Side-chain swaps in a minibinder against a bacterial zinc-finger protein

The target is a transcription factor zinc-finger domain-containing protein from Pseudomonadota, possibly just one domain of it. Its site combines a charged patch around cysteine-bearing loops with a hydrophobic patch of leucines and prolines.

Target sequence: MLCPRCQQGDIAKAKIKATEQLIYICKECDATWFAFDHIGEVPFIDFGTYMLEIGLPPLLSELQVQD

Starting binder, 83 residues: GPEEDLAMVEEFLRYAREHGVTEEMLLNGTEEVADIVTEELVKEMLEMVDAIPSSGETIRAKRDLRRFLLTVLWLLRERRRSQ

Co-folded model of the target and the binder:
């Protein structure tokens, strides 16, 4: 799925390792949603900003890409 | 256009150099940068990066710079917590 924010990257489904929380993230611009149906419908949050808010490192290595 | 967008990246790089943060450090020196900047400076630098358009010429530079600065910010906060 093409990212609706930057129109450059694909949206990946990923799990935050520390919390098991599922997210949908554009790896090109870091726009993040919490449900597939929210993409392009609900405002995104920046991945790094969100990770800082929950006290976790803002690193892609904190994610496990899902199928 | 693209020249103006790239000039904003160069302006950021100049500002970083003025504070002792080199381009080489920005590639992979998060701990080194955390040793010489304050949280306040990192937030100012983030504001500059966020003002750069997310366009074809700048999208990756902006993303990489933003990720780097947020990692530095996280490190500074972690260091404070472990004091």
């Amino acid at each position: 799925m093409l990212c609706p924010r930057c129109q450059q990257g694909d949206i990946a489904k990923a799990k935050i390792k520390a919390t098991e929380q599922l997210i949908y993230i554009c790896k090109e611009c870091d726009a993040t949603w919490f449900a597939f149906d929210h993409i392009g419908e609900v405002p995104f949050i920046d991945f790094g900003t969100y990770m800082l808010e929950i006290g976790l490192p803002p690193l892609l290595s904190e994610l496990q890409v899902q199928d | 256009g693209p020249e103006e967008d790239l000039a904003m990246v160069e302006e950021f790089l100049r500002y970083a150099r003025e504070h002792g943060v080199t381009e080489e450090m920005l590639l992979n020196g998060t701990e080194e940068v955390a040793d010489i900047v304050t949280e306040e400076l990192v937030k100012e630098m983030l504001e500059m990066v966020d003002a750069i358009p997310s366009s074809g010429e700048t999208i990756r530079a902006k993303r990489d710079l933003r990720r780097f600065l947020l990692t530095v910010l996280w490190l500074l906060r972690e260091r404070r917590r472990s004091q």

Every structure and outcome here is a computed view of the interface, not a laboratory measurement.

The binder starts with its fifth helix across the site. Its I59 lies on the target's cysteines, R60, R63, R66 and R67 meet acidic residues, and L70, T71, L73 and W74 cover the hydrophobic patch. Swaps are always in the binder, and each step is compared with the parent sequence, the best design so far.

Grafting R63N+R67H+T71F onto the starting binder loosens its predicted grip. N63 and H67 still make hydrogen bonds, but the salt bridges to target E28 and D30 disappear, including the one from binder R60. F71 rests on target L59 as threonine did, so lost charge pairing is the likely cost.

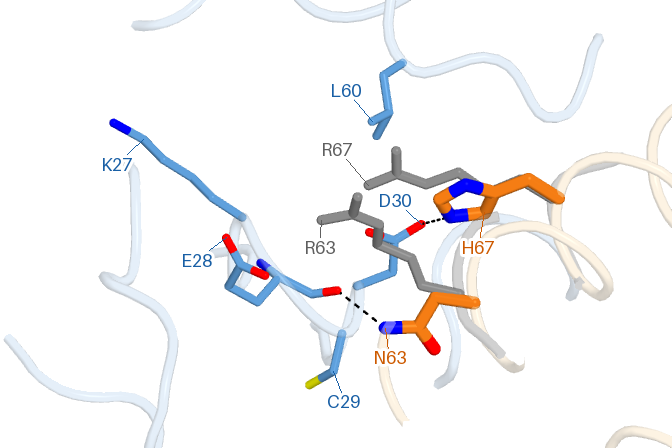
R63N and R67H near target K27, E28 and D30, with old side chains gray, new ones orange and target residues blue. In every panel, a dashed line is a polar contact in that particular model; the description keeps to bonds found in a majority of the models.

The predicted outcome of S54V is better engagement of the target. The serine, in a binder loop, only grazes target R5, whereas valine settles against C6, plausibly burying more nonpolar surface. V54 enters the parent sequence.

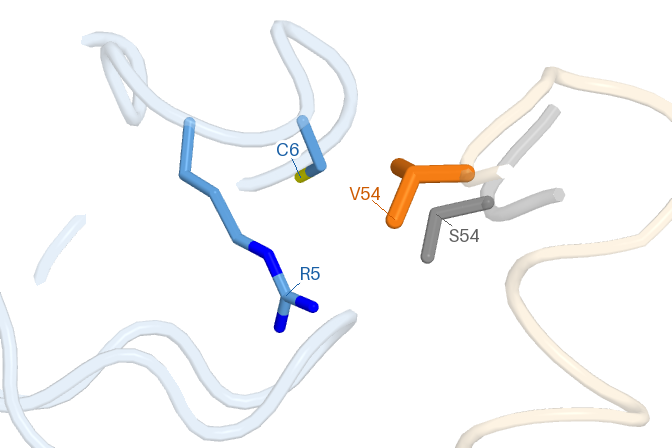
S54V beside target R5 and C6.

R63S+R66N+W74K greatly destabilizes the modelled complex. It removes the arginines paired with target E28 and D46, along with the tryptophan covering L52, L56, P57 and P58. The variant cannot be placed reliably, so its new contacts are unknown.

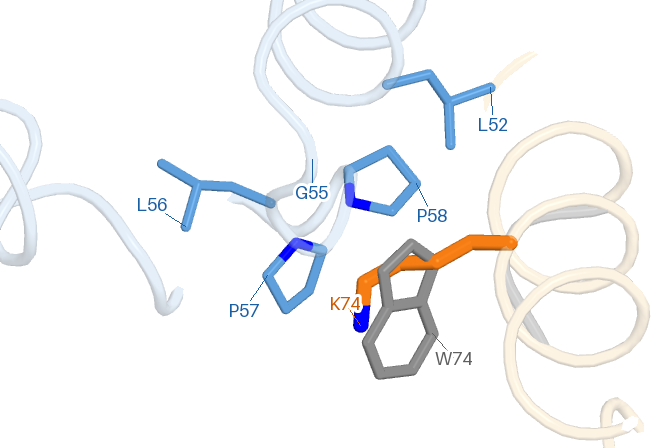
W74K laid onto the earlier design's pose, near target L52, L56, P57 and P58.

Incorporating V33F+R66T+T71Y is expected to leave affinity about the same. T66 gives up the salt bridge to target D46 and the hydrogen bond to T49, while Y71 leans on P58 and L59, which threonine hardly reached. Gain and loss may cancel. Binder position 33, in the third helix, makes no steady contact either way.

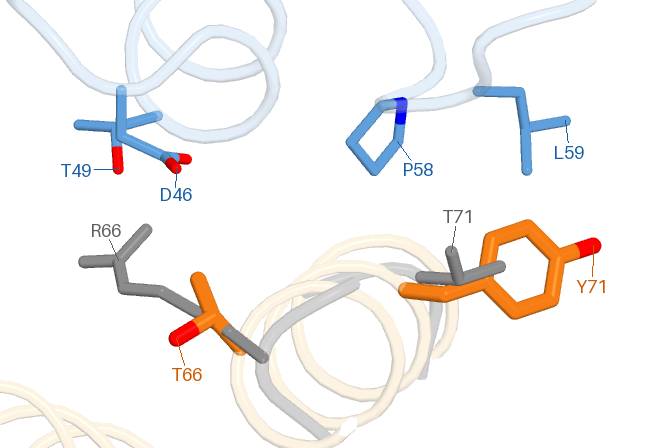
T71Y and R66T with target D46, T49, P58 and L59.

The bottom line on L70Q is that predicted binding is essentially unaffected. Glutamine keeps leucine's contacts with target G48, L52 and P58 and adds hydrogen bonds to D46 and T49. Binder R66 loses its own bond to T49 and L73 leaves target L52, perhaps offsetting the gain.

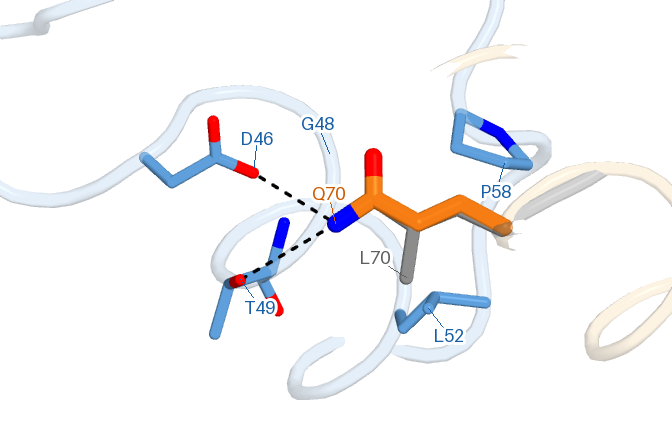
L70Q among target D46, G48, T49, L52 and P58.

With R63H+L70V+W74Y, predicted affinity falls sharply. H63 trades target K27 and E28 for R5 and C29, losing a salt bridge. V70 and Y74 keep their predecessors' partners, so suspicion falls on the histidine, though smaller side chains may also pack less fully.

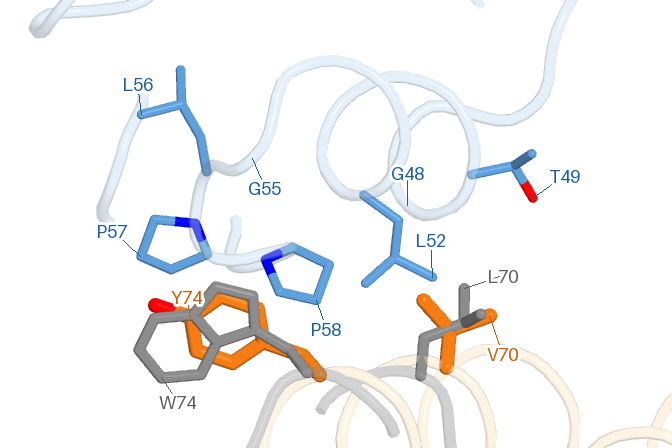
W74Y and L70V against target G48, L52, L56, P57 and P58.

Grafting V54L+F68G onto the parent sequence improves its modelled grip. The longer leucine reaches target R5 as well as C6, while binder position 68, in the fifth helix, has no steady contact before or after. The extra reach is a plausible cause, but the swaps are not separated, and both carry forward.

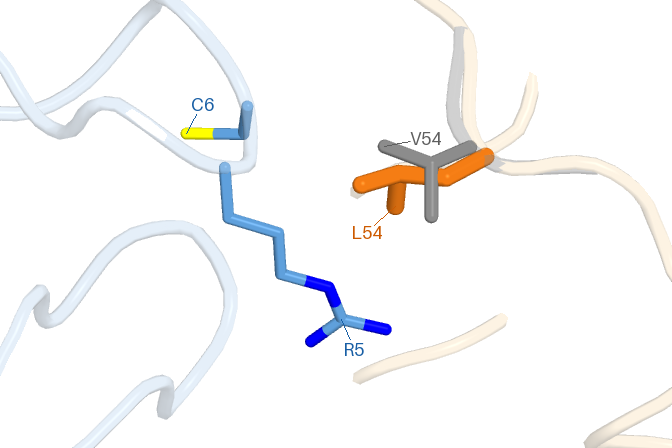
V54L beside target R5 and C6.

For R63N+L70F, the computed outcome is a large loss of engagement. N63 hydrogen-bonds to the backbone of target E28 but cannot pair with its charge. F70 spreads onto target T49, which loses its hydrogen bond from binder R66. Either swap could be costly.

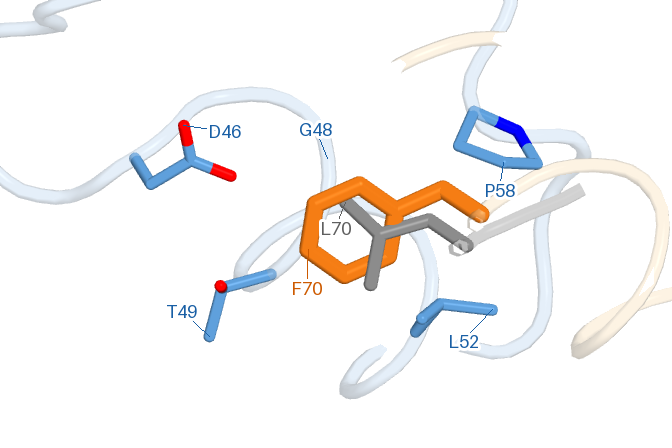
L70F among target G48, T49, L52 and P58.

L70R+T71R+L73V destabilizes the predicted complex. R70 bonds to target D46 and T49, R71 lies on L59, and V73 stays on L52, while binder R66 loses its bond to T49. The contacts alone hardly explain the result, though holding charge against a hydrophobic patch may carry a penalty.

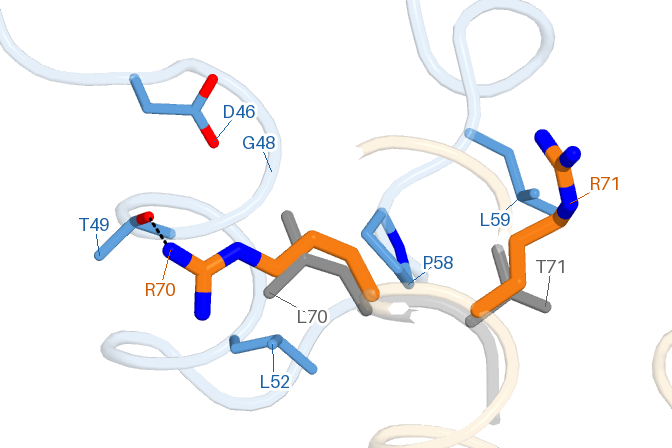
L70R and T71R near target D46, T49, L52, P58 and L59.

Incorporating G56S makes little difference to computed affinity. This loop glycine has no steady contact and serine merely brushes target Q8. The parent sequence stands.

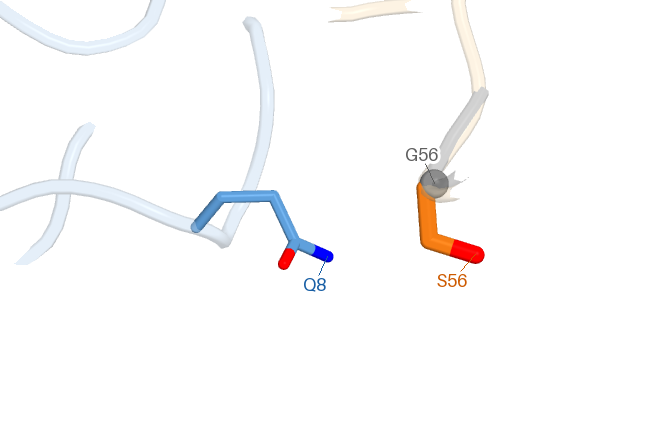
G56S near target Q8.

L54S+L70N comes down to poorer predicted binding. S54 lets go of target C6 and scarcely reaches R5, while N70 keeps L52 and P58 but loses G48. Replacing both leucines with short polar side chains probably thins the packing on both patches.

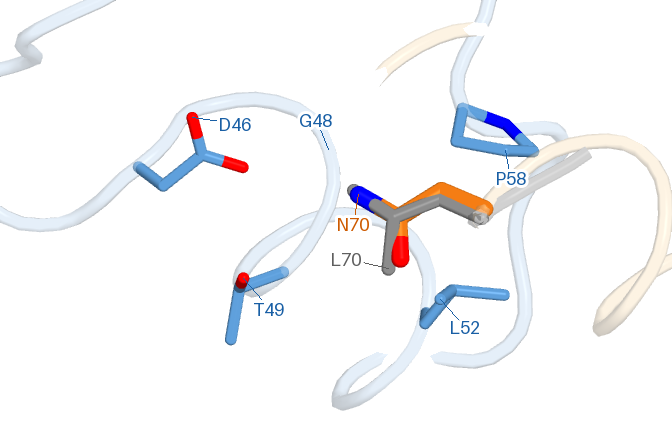
L70N among target G48, L52 and P58.

With R63W alone, modelled affinity drops steeply. Arginine bonds to the backbone of target K27, pairs with E28 and lies against D30; tryptophan does none of this and sits on R5 and C29. Binder L54 also loses target R5 and C6, so the ring seems both to forfeit the polar network and to disturb the loop.

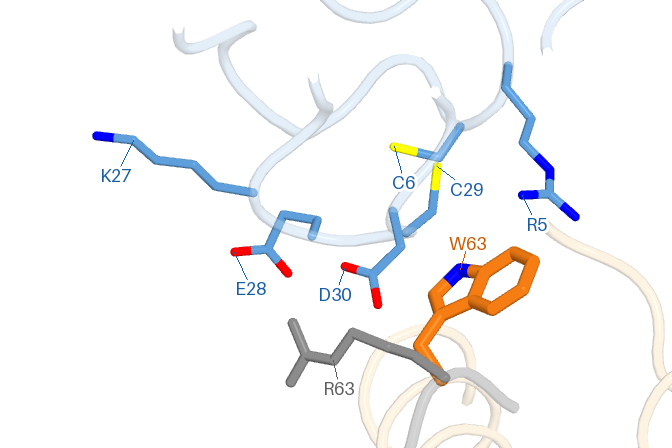
R63W amid target R5, C6, K27, E28, C29 and D30.

P2S+L54D+E57K leaves the predicted complex about as stable as before. D54 replaces leucine's packing against target R5 and C6 with a salt bridge to R5, apparently a fair exchange. Binder positions 2, in the first helix, and 57, in the loop, have no lasting target contact.

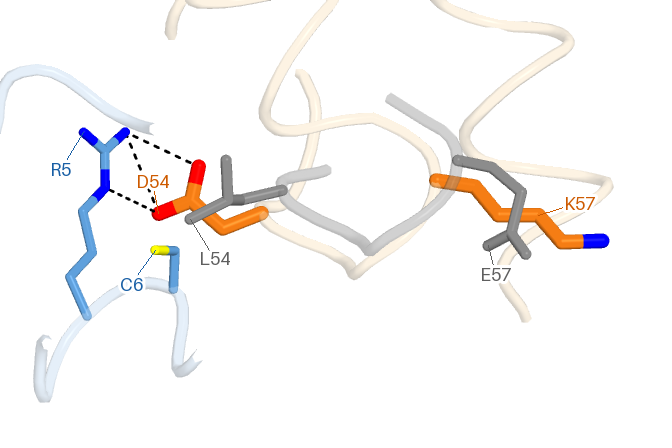
L54D and E57K with target R5 and C6.

Incorporating L54P+I59K+R67E is predicted to reduce affinity severely. P54 comes off the target, and K59 exchanges packing on the cysteines for polar bonds to target Q8 and E28. E67 loses the bonds to target K27 and D30, and its negative charge probably suits this acidic neighborhood poorly.

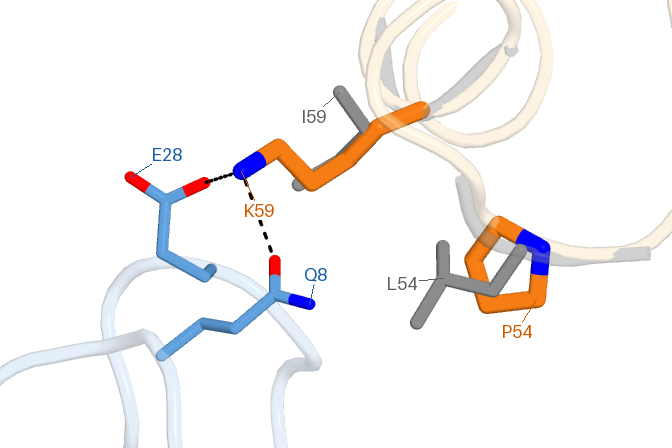
I59K and L54P near target Q8 and E28, with the old binder laid onto the new pose.

The upshot of M48I is much the same predicted binding. Neither side chain at this position in the binder's fourth helix steadily touches the target.

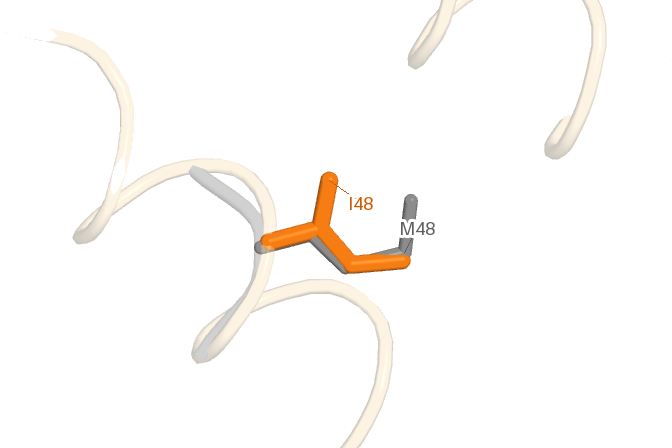
M48I, with no target residue close enough to draw.

With L54W+I59V+R63W, computed affinity falls a long way. W54 retains target R5 and C6, but V59 keeps only Q8, and W63 again abandons K27, E28 and D30. Since R63W is so damaging alone, it could account for much of this.

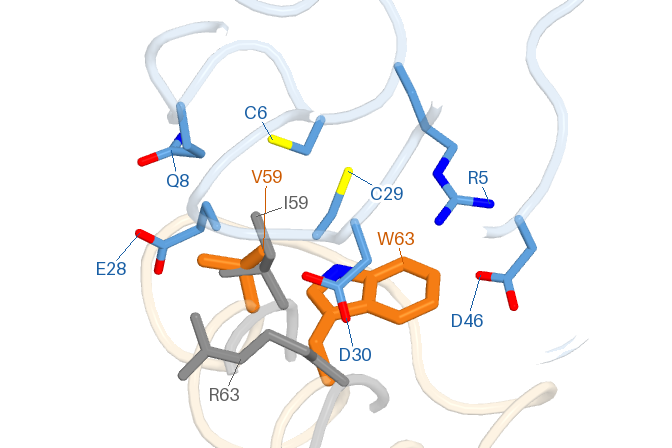
R63W and I59V near target R5, Q8, E28, C29 and D30.

Grafting L54V+L70F onto the parent sequence greatly loosens its predicted grip. V54 loses target C6, F70 extends onto D46 and T49, and binder I59 slips off target Q8 and E28. Valine has served at position 54 before, while both F70 variants fare badly, suggesting that the rigid ring shifts the helix despite its added contacts.

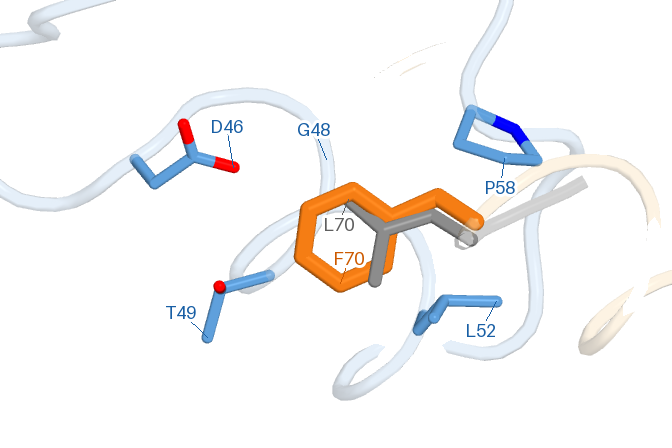
L70F against target D46, G48, T49, L52 and P58.

The modelled outcome of L54Q+R66Y+R67K is weaker engagement. Q54 hydrogen-bonds to target R5, but Y66 only rests on D46 and K67 only on L60. The salt bridges to target D46 and D30 vanish, as does binder R63's to E28. Lysine keeps the charge, yet seems unable to reproduce arginine's reach and forked hydrogen bonding.

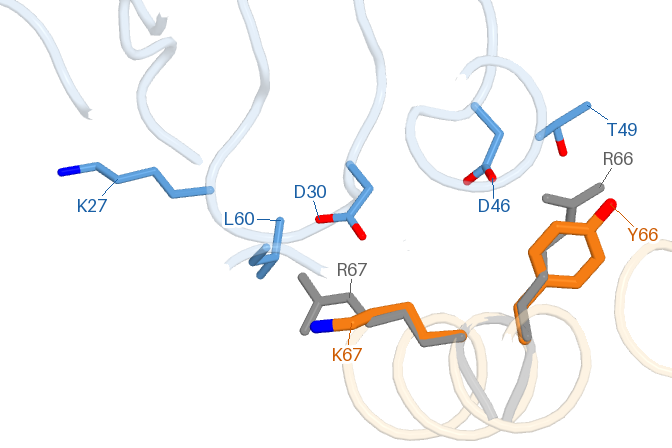
R67K and R66Y with target K27, D30, D46, T49 and L60.

G56S+I59V+L70M stabilizes the predicted complex, and all three swaps are kept. M70 adds target T49 to G48, L52 and P58 without costing binder R66 its hydrogen bond, perhaps because a flexible, nonpolar chain adapts where a ring cannot. V59 gives up target Q8 and E28 but holds C6 and C29, and S56, neutral by itself, again skims Q8. Methionine is an appealing explanation, but no variant isolates it.

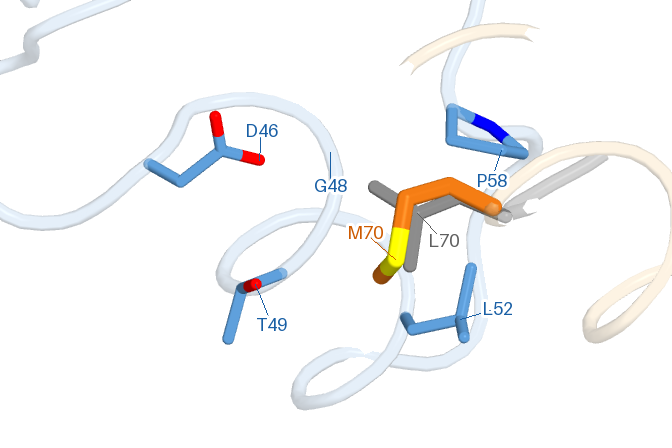
L70M among target G48, T49, L52 and P58.

That variant is the best overall. It differs from the start by S54L+G56S+I59V+F68G+L70M and is predicted to bind far better.

Final sequence: GPEEDLAMVEEFLRYAREHGVTEEMLLNGTEEVADIVTEELVKEMLEMVDAIPLSSETVRAKRDLRRGLMTVLWLLRERRRSQ

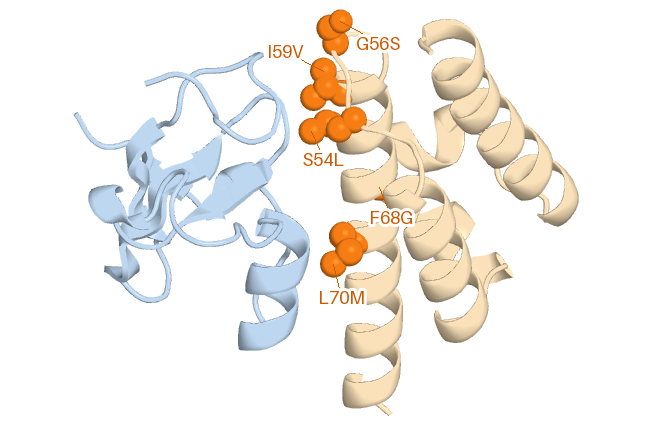
The final complex, with the target pale blue, the binder pale orange and side chains that differ from the start as orange spheres.

The predictions favor a helix that offers arginines to the target's acids: binder R60 and R63 to E28, R67 to D30, and R66 to D46. The case is strongest for R63, since every variant replacing it fares worse. R67 is replaced only alongside other swaps, always unfavorably, while losing R66 is tolerated once, in a variant that also carries Y71.

Around those charges, the predictions favor nonpolar packing: binder L54 on target R5 and C6 (aspartate also appears tolerated), valine or isoleucine at 59 on the cysteines, and L73 and W74 on the hydrophobic patch. Binder position 70 does best in designs with methionine, leucine or glutamine. The things to avoid are aromatic rings at 63 and, judging from combined swaps, phenylalanine or arginine at 70, an acid at 67, and lysine in place of the hydrophobic residues at 59 or 74.